Binder swaps against an Actinoplanes histidine kinase-like ATPase domain

The target is a histidine kinase-like ATPase domain-containing protein from Actinoplanes.

Target sequence: MTGWRMMQPLTAEEVGRWTIGEPVELRILRAEMRKVDTVPASDTLLVVATELASNALRHARSRAVVALLRRPDAVIIDVADRDPRGRPAVDARRPKRSGGLGLRLTERLALDVGWYPAVGGKHVWARFALPASRPGGHSN

Starting minibinder: PSLEEAAPRWRRRVEKRGAFLAIEALPDGFYELSLRKDGEDFKLTFTESDSEEEFELLFRKLIEIVLDD

Predicted complex (target, then binder):
């Protein structure tokens, strides 16, 4: 099941939070995500964080608040903007030539995606697997 | 290498695999990278301030997704 539905993700622990207001800060966001010890910053997470944050800057014309959330088996990237009406939409009836929607990488890479309204804006989020590690590994 | 030095190498690489690469300058210091194959168009944003390493990361991941590498 894919598609940007109106729903909140499962509750998760926030392990990082960044506000992005300018294009140059996309690189800073990726650097900061790499510093979060409890979540390995895979290329997938960095690309998706870039796509979601740039969407807020370019299409919602808004600052982006990026939250990195963690569950035992999952990682969630949640981006809040100040545009309550510019929803991510995947309409099967729309021609795909309109690749300017800018979220196809996230749709391809995430286990699921969604959005939900908030005061003065909305959240757009994506969830990824975080393979469980065996506790007590001595090499770690 | 800078973007203009790297783009021909990446363009040639993807075109050998039946894909089309385009880069477009956008307002406000954004650039949009588009990779199209088999009727699908994937877009990724980067900026003038991205380092060569960050640019290569974005390119490599886009190629993986589109070309199934």

Every structure and binding outcome here is computed, and nothing has been measured.

The first mutant takes the binder's glutamate 32 to glutamine and serine 49 to aspartate. Glu32 forms a salt bridge with the target's Arg58, while Ser49, in a loop, meets the target's Val24 and Arg27. The model reports essentially unaltered binding. Asp49 keeps the loop contacts and Gln32 only grazes the arginine, so that salt bridge seems dispensable. The starting design remains the current lead.

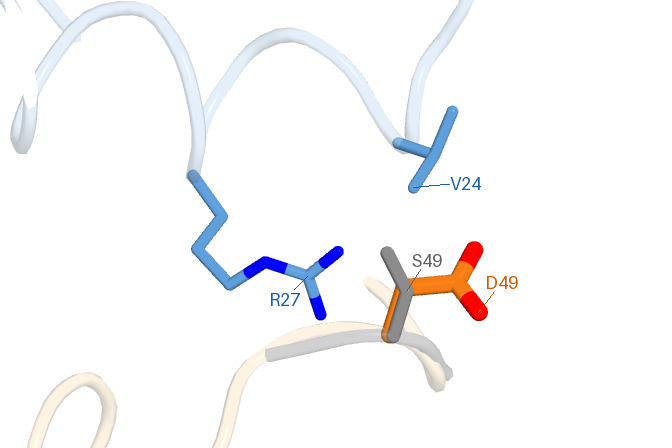
Serine 49 to aspartate beside the target's Val24 and Arg27, with the old side chain gray, the new one orange and target residues blue. Here and below, any dashes link polar atoms that lie close in one sampled model; the text follows the consensus of the predictions, so the two can differ.

Next, aspartate 28 goes to tyrosine and leucine 58 to asparagine. Loop residue Asp28 brushes the target's Pro23 and Arg61, and Leu58, in the second helix, brushes its Arg30, Val47 and Thr50. Predicted affinity drops sharply, and no reliable complex emerges. A polar side chain may sit poorly by the target's Val47, though the tyrosine could also be responsible.

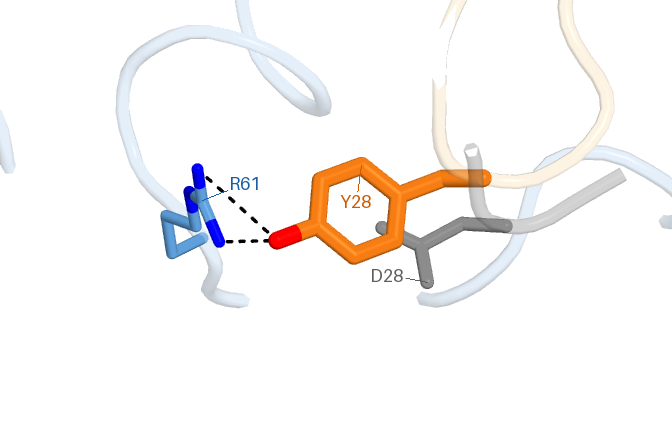
Aspartate 28 to tyrosine, with the target's Arg61.

Now take threonine 47 to glutamate and leucine 57 to methionine. Thr47, on the third strand, rests on the target's Pro23, and Leu57 on its Asp43. In the prediction, this pair strongly favors complex formation. Glu47 adds packing against the target's Leu26 and Arg27 and a salt bridge to Arg30, while Met57 extends to the target's Leu46. Both longer side chains plausibly help, and this mutant becomes the current lead.

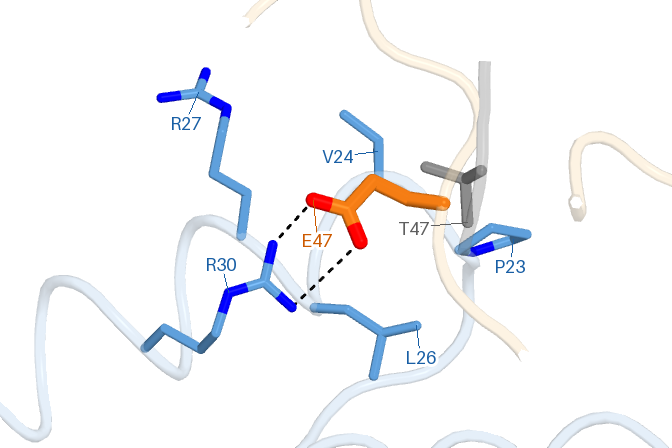
Threonine 47 to glutamate among the target's Pro23, Val24, Leu26, Arg27 and Arg30.

On that background, serine 51 goes to threonine and methionine 57 to proline. Ser51, in a loop, grazes the target's Arg27, and Met57 lies against its Asp43 and Leu46. Modelled binding is impaired. Thr51 makes no lasting contact, and Pro57 hardly reaches the target. Proline is the likelier cause, since it is short and disrupts helical hydrogen bonding.

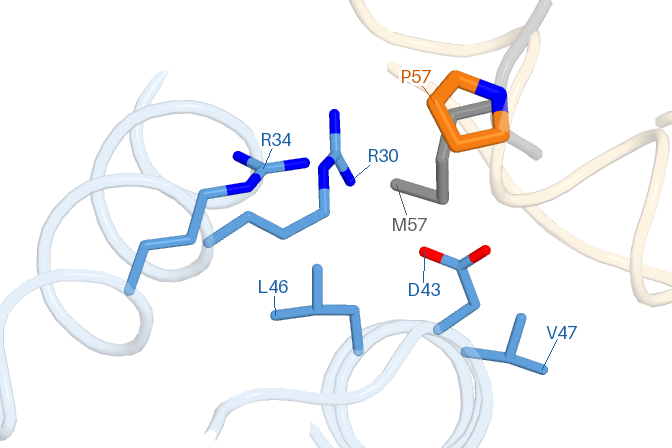
Methionine 57 to proline near the target's Asp43, Leu46 and Val47.

The following mutant combines leucine 26 to glutamine with serine 51 to histidine. The binder's Leu26, on the first strand, just brushes the target's Arg58, as Ser51 does Arg27. Predicted affinity falls a long way. Gln26 actually gains a hydrogen bond to that Arg58, while His51 has no steady partner. The contacts don't explain the drop.

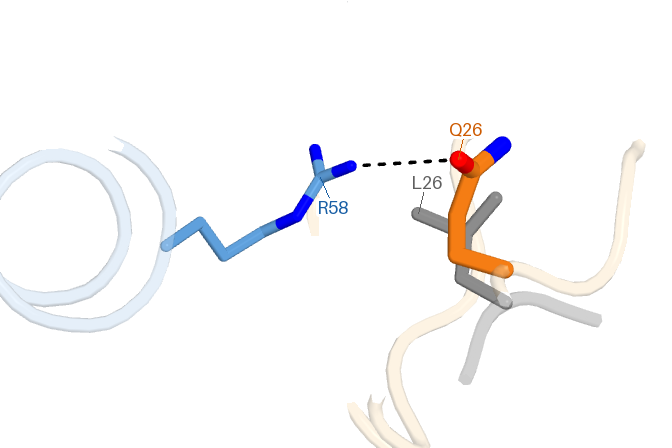
Leucine 26 to glutamine beside the target's Arg58.

Another pairing is leucine 26 to phenylalanine with leucine 62 to glutamate. Leu26 is peripheral, whereas Leu62, in the second helix, sits against the target's Leu105. The swaps are predicted to disfavor the complex heavily, leaving no dependable binding geometry. Burying a charge against leucine is a plausible cause, but the phenylalanine can't be excluded.

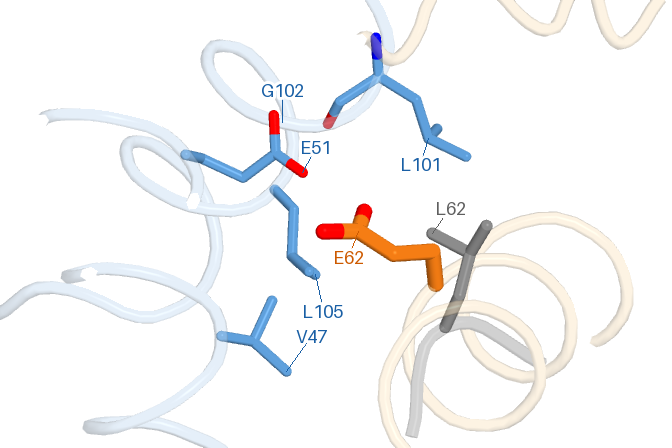
Leucine 62 to glutamate near the target's Val47, Glu51 and Leu105.

On the third strand, glutamate 40 goes to serine and leucine 44 to isoleucine. Glu40 grazes the target's Arg104, and Leu44 nestles against its Thr50, Glu51 and Leu105. The model shows badly impaired binding. Ser40 has no stable contact, and Ile44 keeps Leu105 but trades the other two partners for the target's Val47. The binder's Glu47 also loses its salt bridge. The site may need leucine's particular shape.

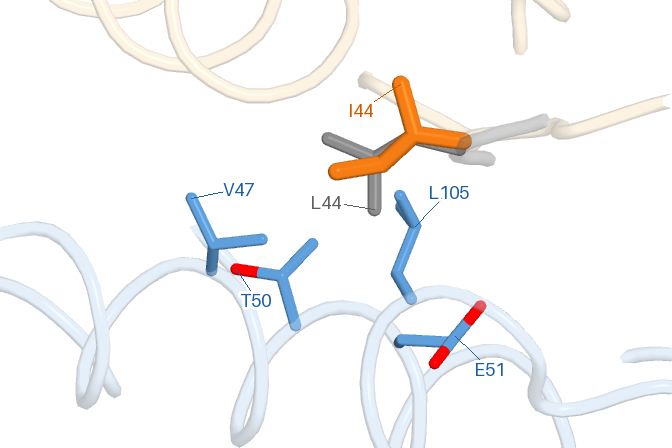
Leucine 44 to isoleucine among the target's Val47, Thr50, Glu51 and Leu105.

Then come leucine 26 to alanine and aspartate 68 to phenylalanine. Leu26 skims the target's Arg58, and Asp68, late in the second helix, pairs with its Arg108. Predicted affinity goes down steeply. Ala26 stays marginal and Phe68 finds no regular partner. Losing the salt bridge may matter, as may removing leucine's bulk from the binder's fold.

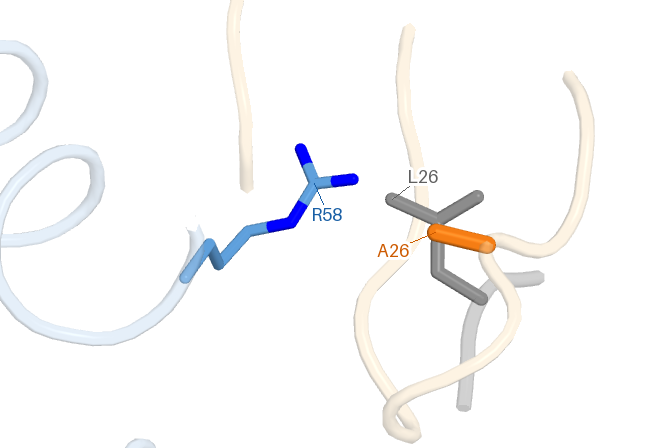
Leucine 26 to alanine beside the target's Arg58.

Consider phenylalanine 42 to alanine with glutamate 54 to leucine. Phe42, on the third strand, covers the target's Arg104 and Leu105. Glu54, in the second helix, touches the target's Arg27 and forms salt bridges with Arg30 and Arg34. Complex formation looks far less favorable in the model, which settles on no convincing arrangement. Either the lost hydrophobic bulk or the lost charge could account for that.

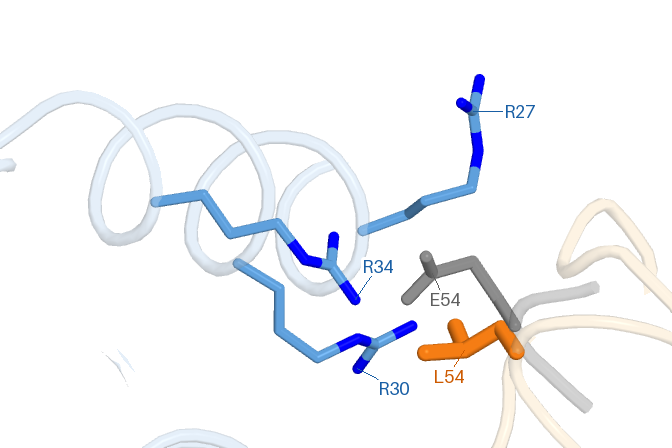
Glutamate 54 to leucine, overlaid on the earlier design's pose, with the target's Arg27, Arg30 and Arg34.

The next swaps are phenylalanine 30 to glutamate and glutamate 47 to glutamine. Phe30, on the second strand, lies across the target's Pro23, Ser54, Leu57 and Arg58, while Glu47 bridges to its Arg30. Computed binding is much weaker. Glu30 gains a salt bridge to the target's Arg58 but otherwise holds only Pro23, and neutral Gln47 cannot bridge to Arg30. The new ion pair apparently doesn't repay the combined losses.

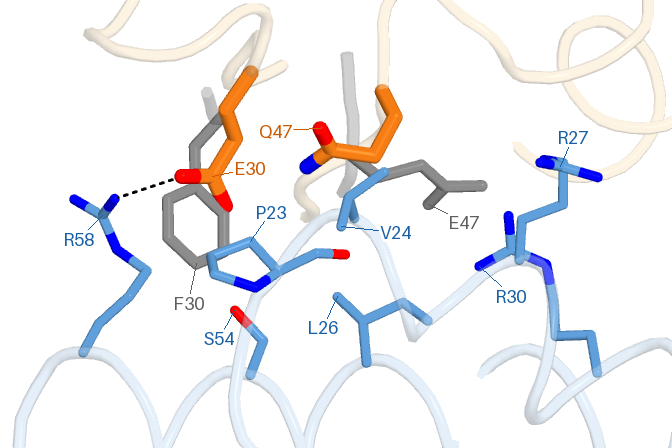
Phenylalanine 30 to glutamate and glutamate 47 to glutamine, with the target's Pro23, Arg30, Ser54 and Arg58.

In the second helix, lysine 61 and isoleucine 65 each go to glutamine. Lys61 meets the target's Asp43, Thr44 and Val47, and Ile65 meets its Leu105, Arg108 and Leu109. Predicted affinity is far lower. Most contacts survive, although the backbone hydrogen bond from position 65 to Arg108 disappears. Chemistry may be the issue, since a positive charge is removed near an aspartate and a polar amide now faces two leucines.

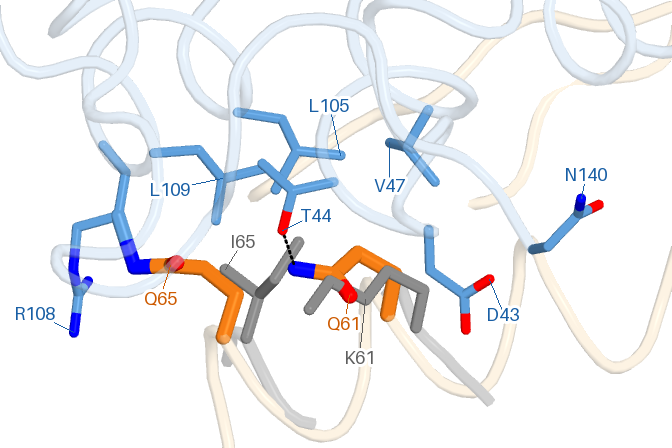
Lysine 61 and isoleucine 65 to glutamine, with the target's Asp43, Thr44, Val47, Leu105, Arg108 and Leu109.

Glycine 29 and aspartate 41 then each go to asparagine. These strand residues only skim the target's Pro23 and Arg104, respectively. The pair is expected to leave complex formation largely unaffected. Both asparagines remain at the fringe, which probably explains the tolerance, and the current lead stays.

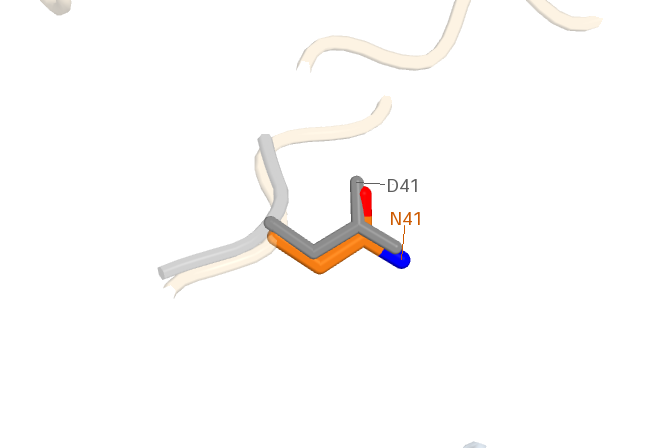
Aspartate 41 to asparagine, with no target residue near enough to draw.

Next is threonine 45 to alanine with leucine 58 to phenylalanine. Thr45, on the third strand, contacts the target's Ser54 and Arg58, hydrogen bonding to the serine through its backbone. The binder's Leu58 only brushes the target's Arg30, Val47 and Thr50. The model reports improved binding. Ala45 keeps the backbone bond and the arginine contact, and Phe58 now presses against Arg30 and Val47. The ring probably fills spare room, though the alanine may contribute. Both swaps carry forward into the current lead.

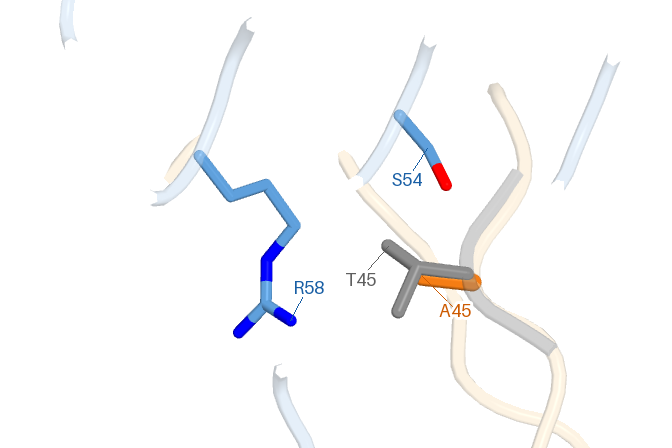
Threonine 45 to alanine beside the target's Ser54 and Arg58.

From there, leucine 26 goes to asparagine and glutamate 47 to aspartate. The binder's Leu26 remains peripheral, while Glu47 spans the target's Pro23, Val24, Leu26 and Arg27 and bridges to Arg30. Predicted affinity goes down. Asn26 stays at the edge, and Asp47 keeps the salt bridge but packs only against the target's Leu26. This suggests that glutamate's length matters alongside its charge, though the asparagine may share the blame.

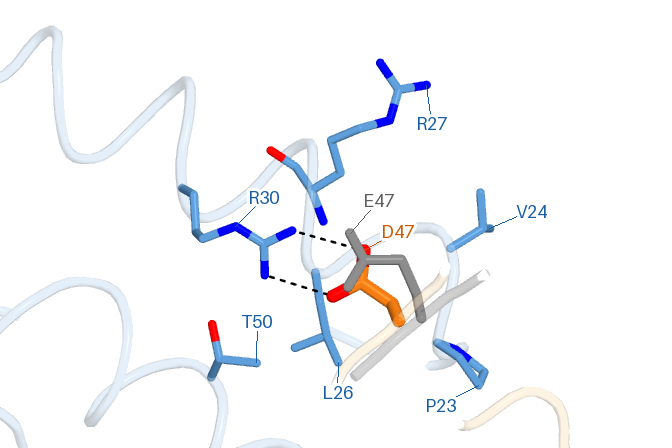
Glutamate 47 to aspartate among the target's Pro23, Val24, Leu26, Arg27 and Arg30.

Now glutamate 32 goes to alanine and phenylalanine 42 to leucine. Glu32 grazes the target's Arg58, and Phe42 covers its Arg104, Leu105 and Arg108. Modelled complex formation is about as favorable as before. Ala32 brushes the target's Leu101, and Leu42 still holds Arg104 and Leu105, so a sizeable aliphatic side chain seems adequate there. The current lead is kept.

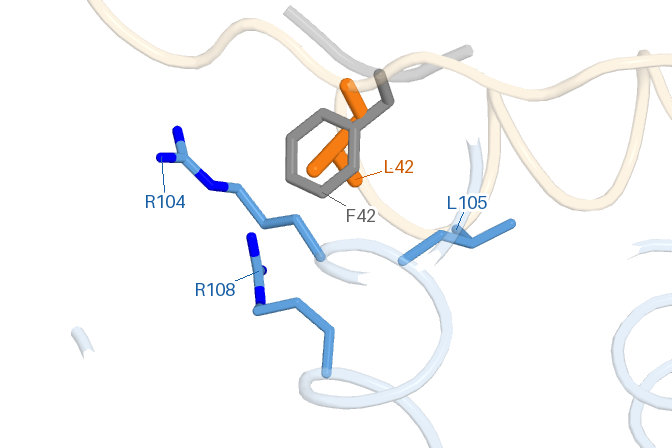
Phenylalanine 42 to leucine against the target's Arg104, Leu105 and Arg108.

On the third strand, aspartate 41 goes to glutamate and phenylalanine 46 to valine. Asp41 makes a backbone hydrogen bond to the target's Arg104, and Phe46 skims its Leu26 and Thr50. The model shows binding roughly unaltered. Glu41 preserves the bond, as suits a main-chain interaction, and Val46 gives up only faint contacts. Neither swap is adopted.

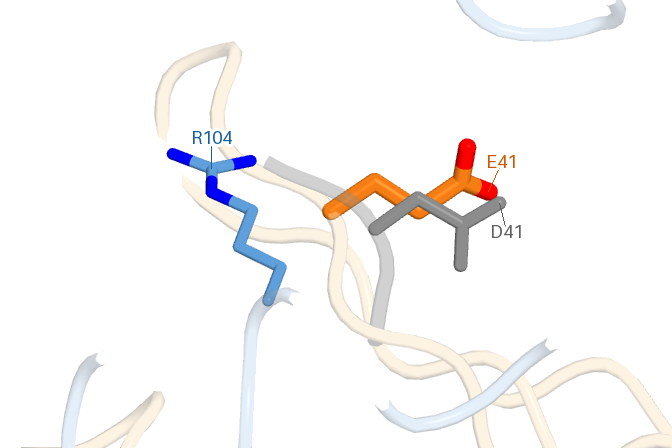
Aspartate 41 to glutamate beside the target's Arg104.

Another mutant takes methionine 57 to leucine and phenylalanine 58 to serine. Met57 lies on the target's Asp43 and Leu46, and Phe58 on its Arg30 and Val47. Predicted affinity plunges, with no trustworthy complex. The starting design docked with leucine at 57, so suspicion falls mainly on serine, which echoes the earlier polar asparagine at 58.

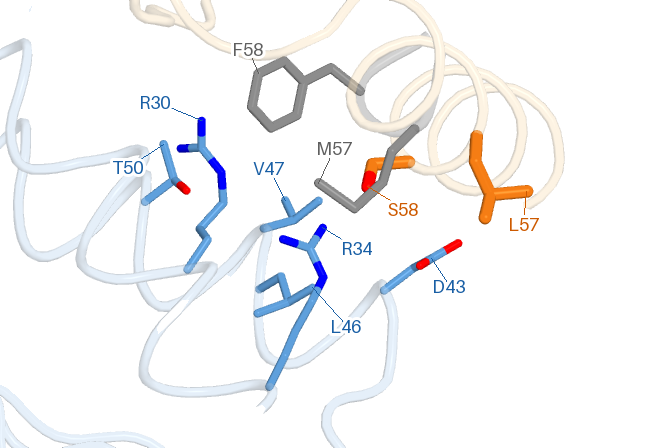
Methionine 57 to leucine and phenylalanine 58 to serine, overlaid on the earlier design's pose, with the target's Arg30, Asp43, Leu46 and Val47.

Aspartate 41 to glutamate returns, alongside leucine 44 to methionine. Asp41 bonds to the target's Arg104 through its backbone, and Leu44 fits against the target's Thr50, Glu51 and Leu105. The prediction strongly disfavors this complex. Glu41 keeps its bond, but Met44 loses Thr50 and the binder's Glu47 sheds some packing. Since Glu41 was tolerated earlier, methionine is the probable cause, again pointing to shape at 44.

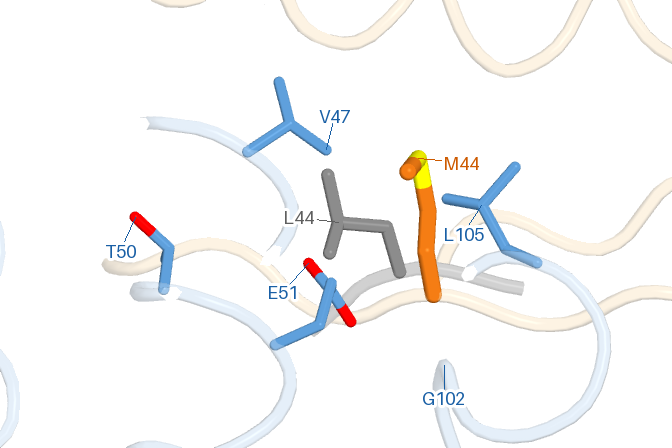
Leucine 44 to methionine among the target's Val47, Thr50, Glu51 and Leu105.

Serine 51 goes to glutamine together with methionine 57 to arginine. Ser51 grazes the target's Arg27, and Met57 rests on its Asp43 and Leu46. Modelled binding is severely impaired. Gln51 gains packing against Arg27, but Arg57 loses methionine's contacts and lands near the target's Arg34, where like charges probably repel.

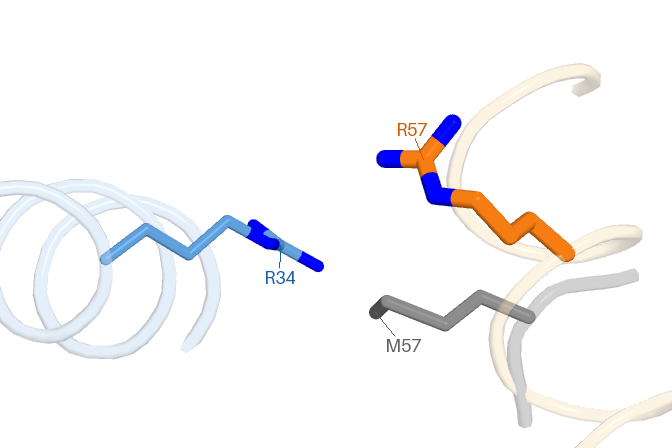
Methionine 57 to arginine near the target's Arg34, with the old binder overlaid on the new pose.

The best design overall carries threonine 45 to alanine, threonine 47 to glutamate, leucine 57 to methionine and leucine 58 to phenylalanine. It is predicted to bind far better than the start, with a confidently modelled interface.

Final sequence: PSLEEAAPRWRRRVEKRGAFLAIEALPDGFYELSLRKDGEDFKLAFEESDSEEEFEMFFRKLIEIVLDD

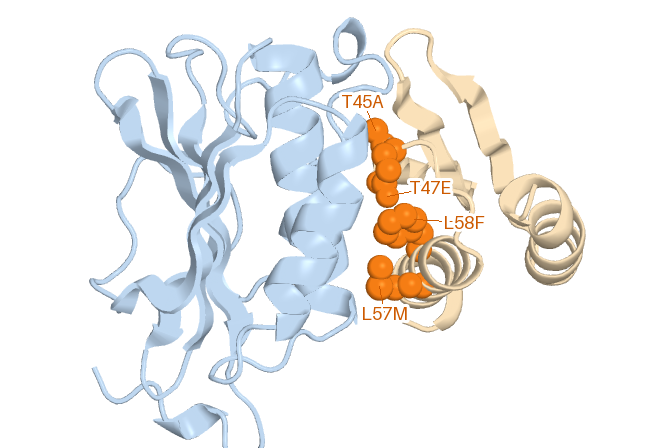
The whole final complex, with the target pale blue, the binder pale orange and side chains that differ from the start as orange spheres.

The predictions favor a binder that combines acidic side chains with well-fitted hydrophobic ones, although paired swaps leave most individual contributions uncertain. The target's Arg30 and Arg34 call for glutamates at binder positions 47 and 54, with 47 long enough to pack against the helix around the target's Pro23. Binder Phe30 covers the target's Pro23, Ser54, Leu57 and Arg58, and alanine suffices at 45. Binder Met57, Phe58 and Lys61 suit the stretch from the target's Asp43 to Val47. Around the target's Leu105 and Leu109, the models prefer phenylalanine or leucine at 42, leucine at 44 and 62, and isoleucine at 65.

They argue against polar replacements at binder positions 30, 58, 62 and 65, proline or arginine at 57, and reshaping Leu44. Positions 29, 32, 41, 46 and 49 tolerate the swaps tried. Light contact is no guarantee of freedom, however, because every mutant that alters the binder's Leu26 or Ser51 is predicted to bind more weakly.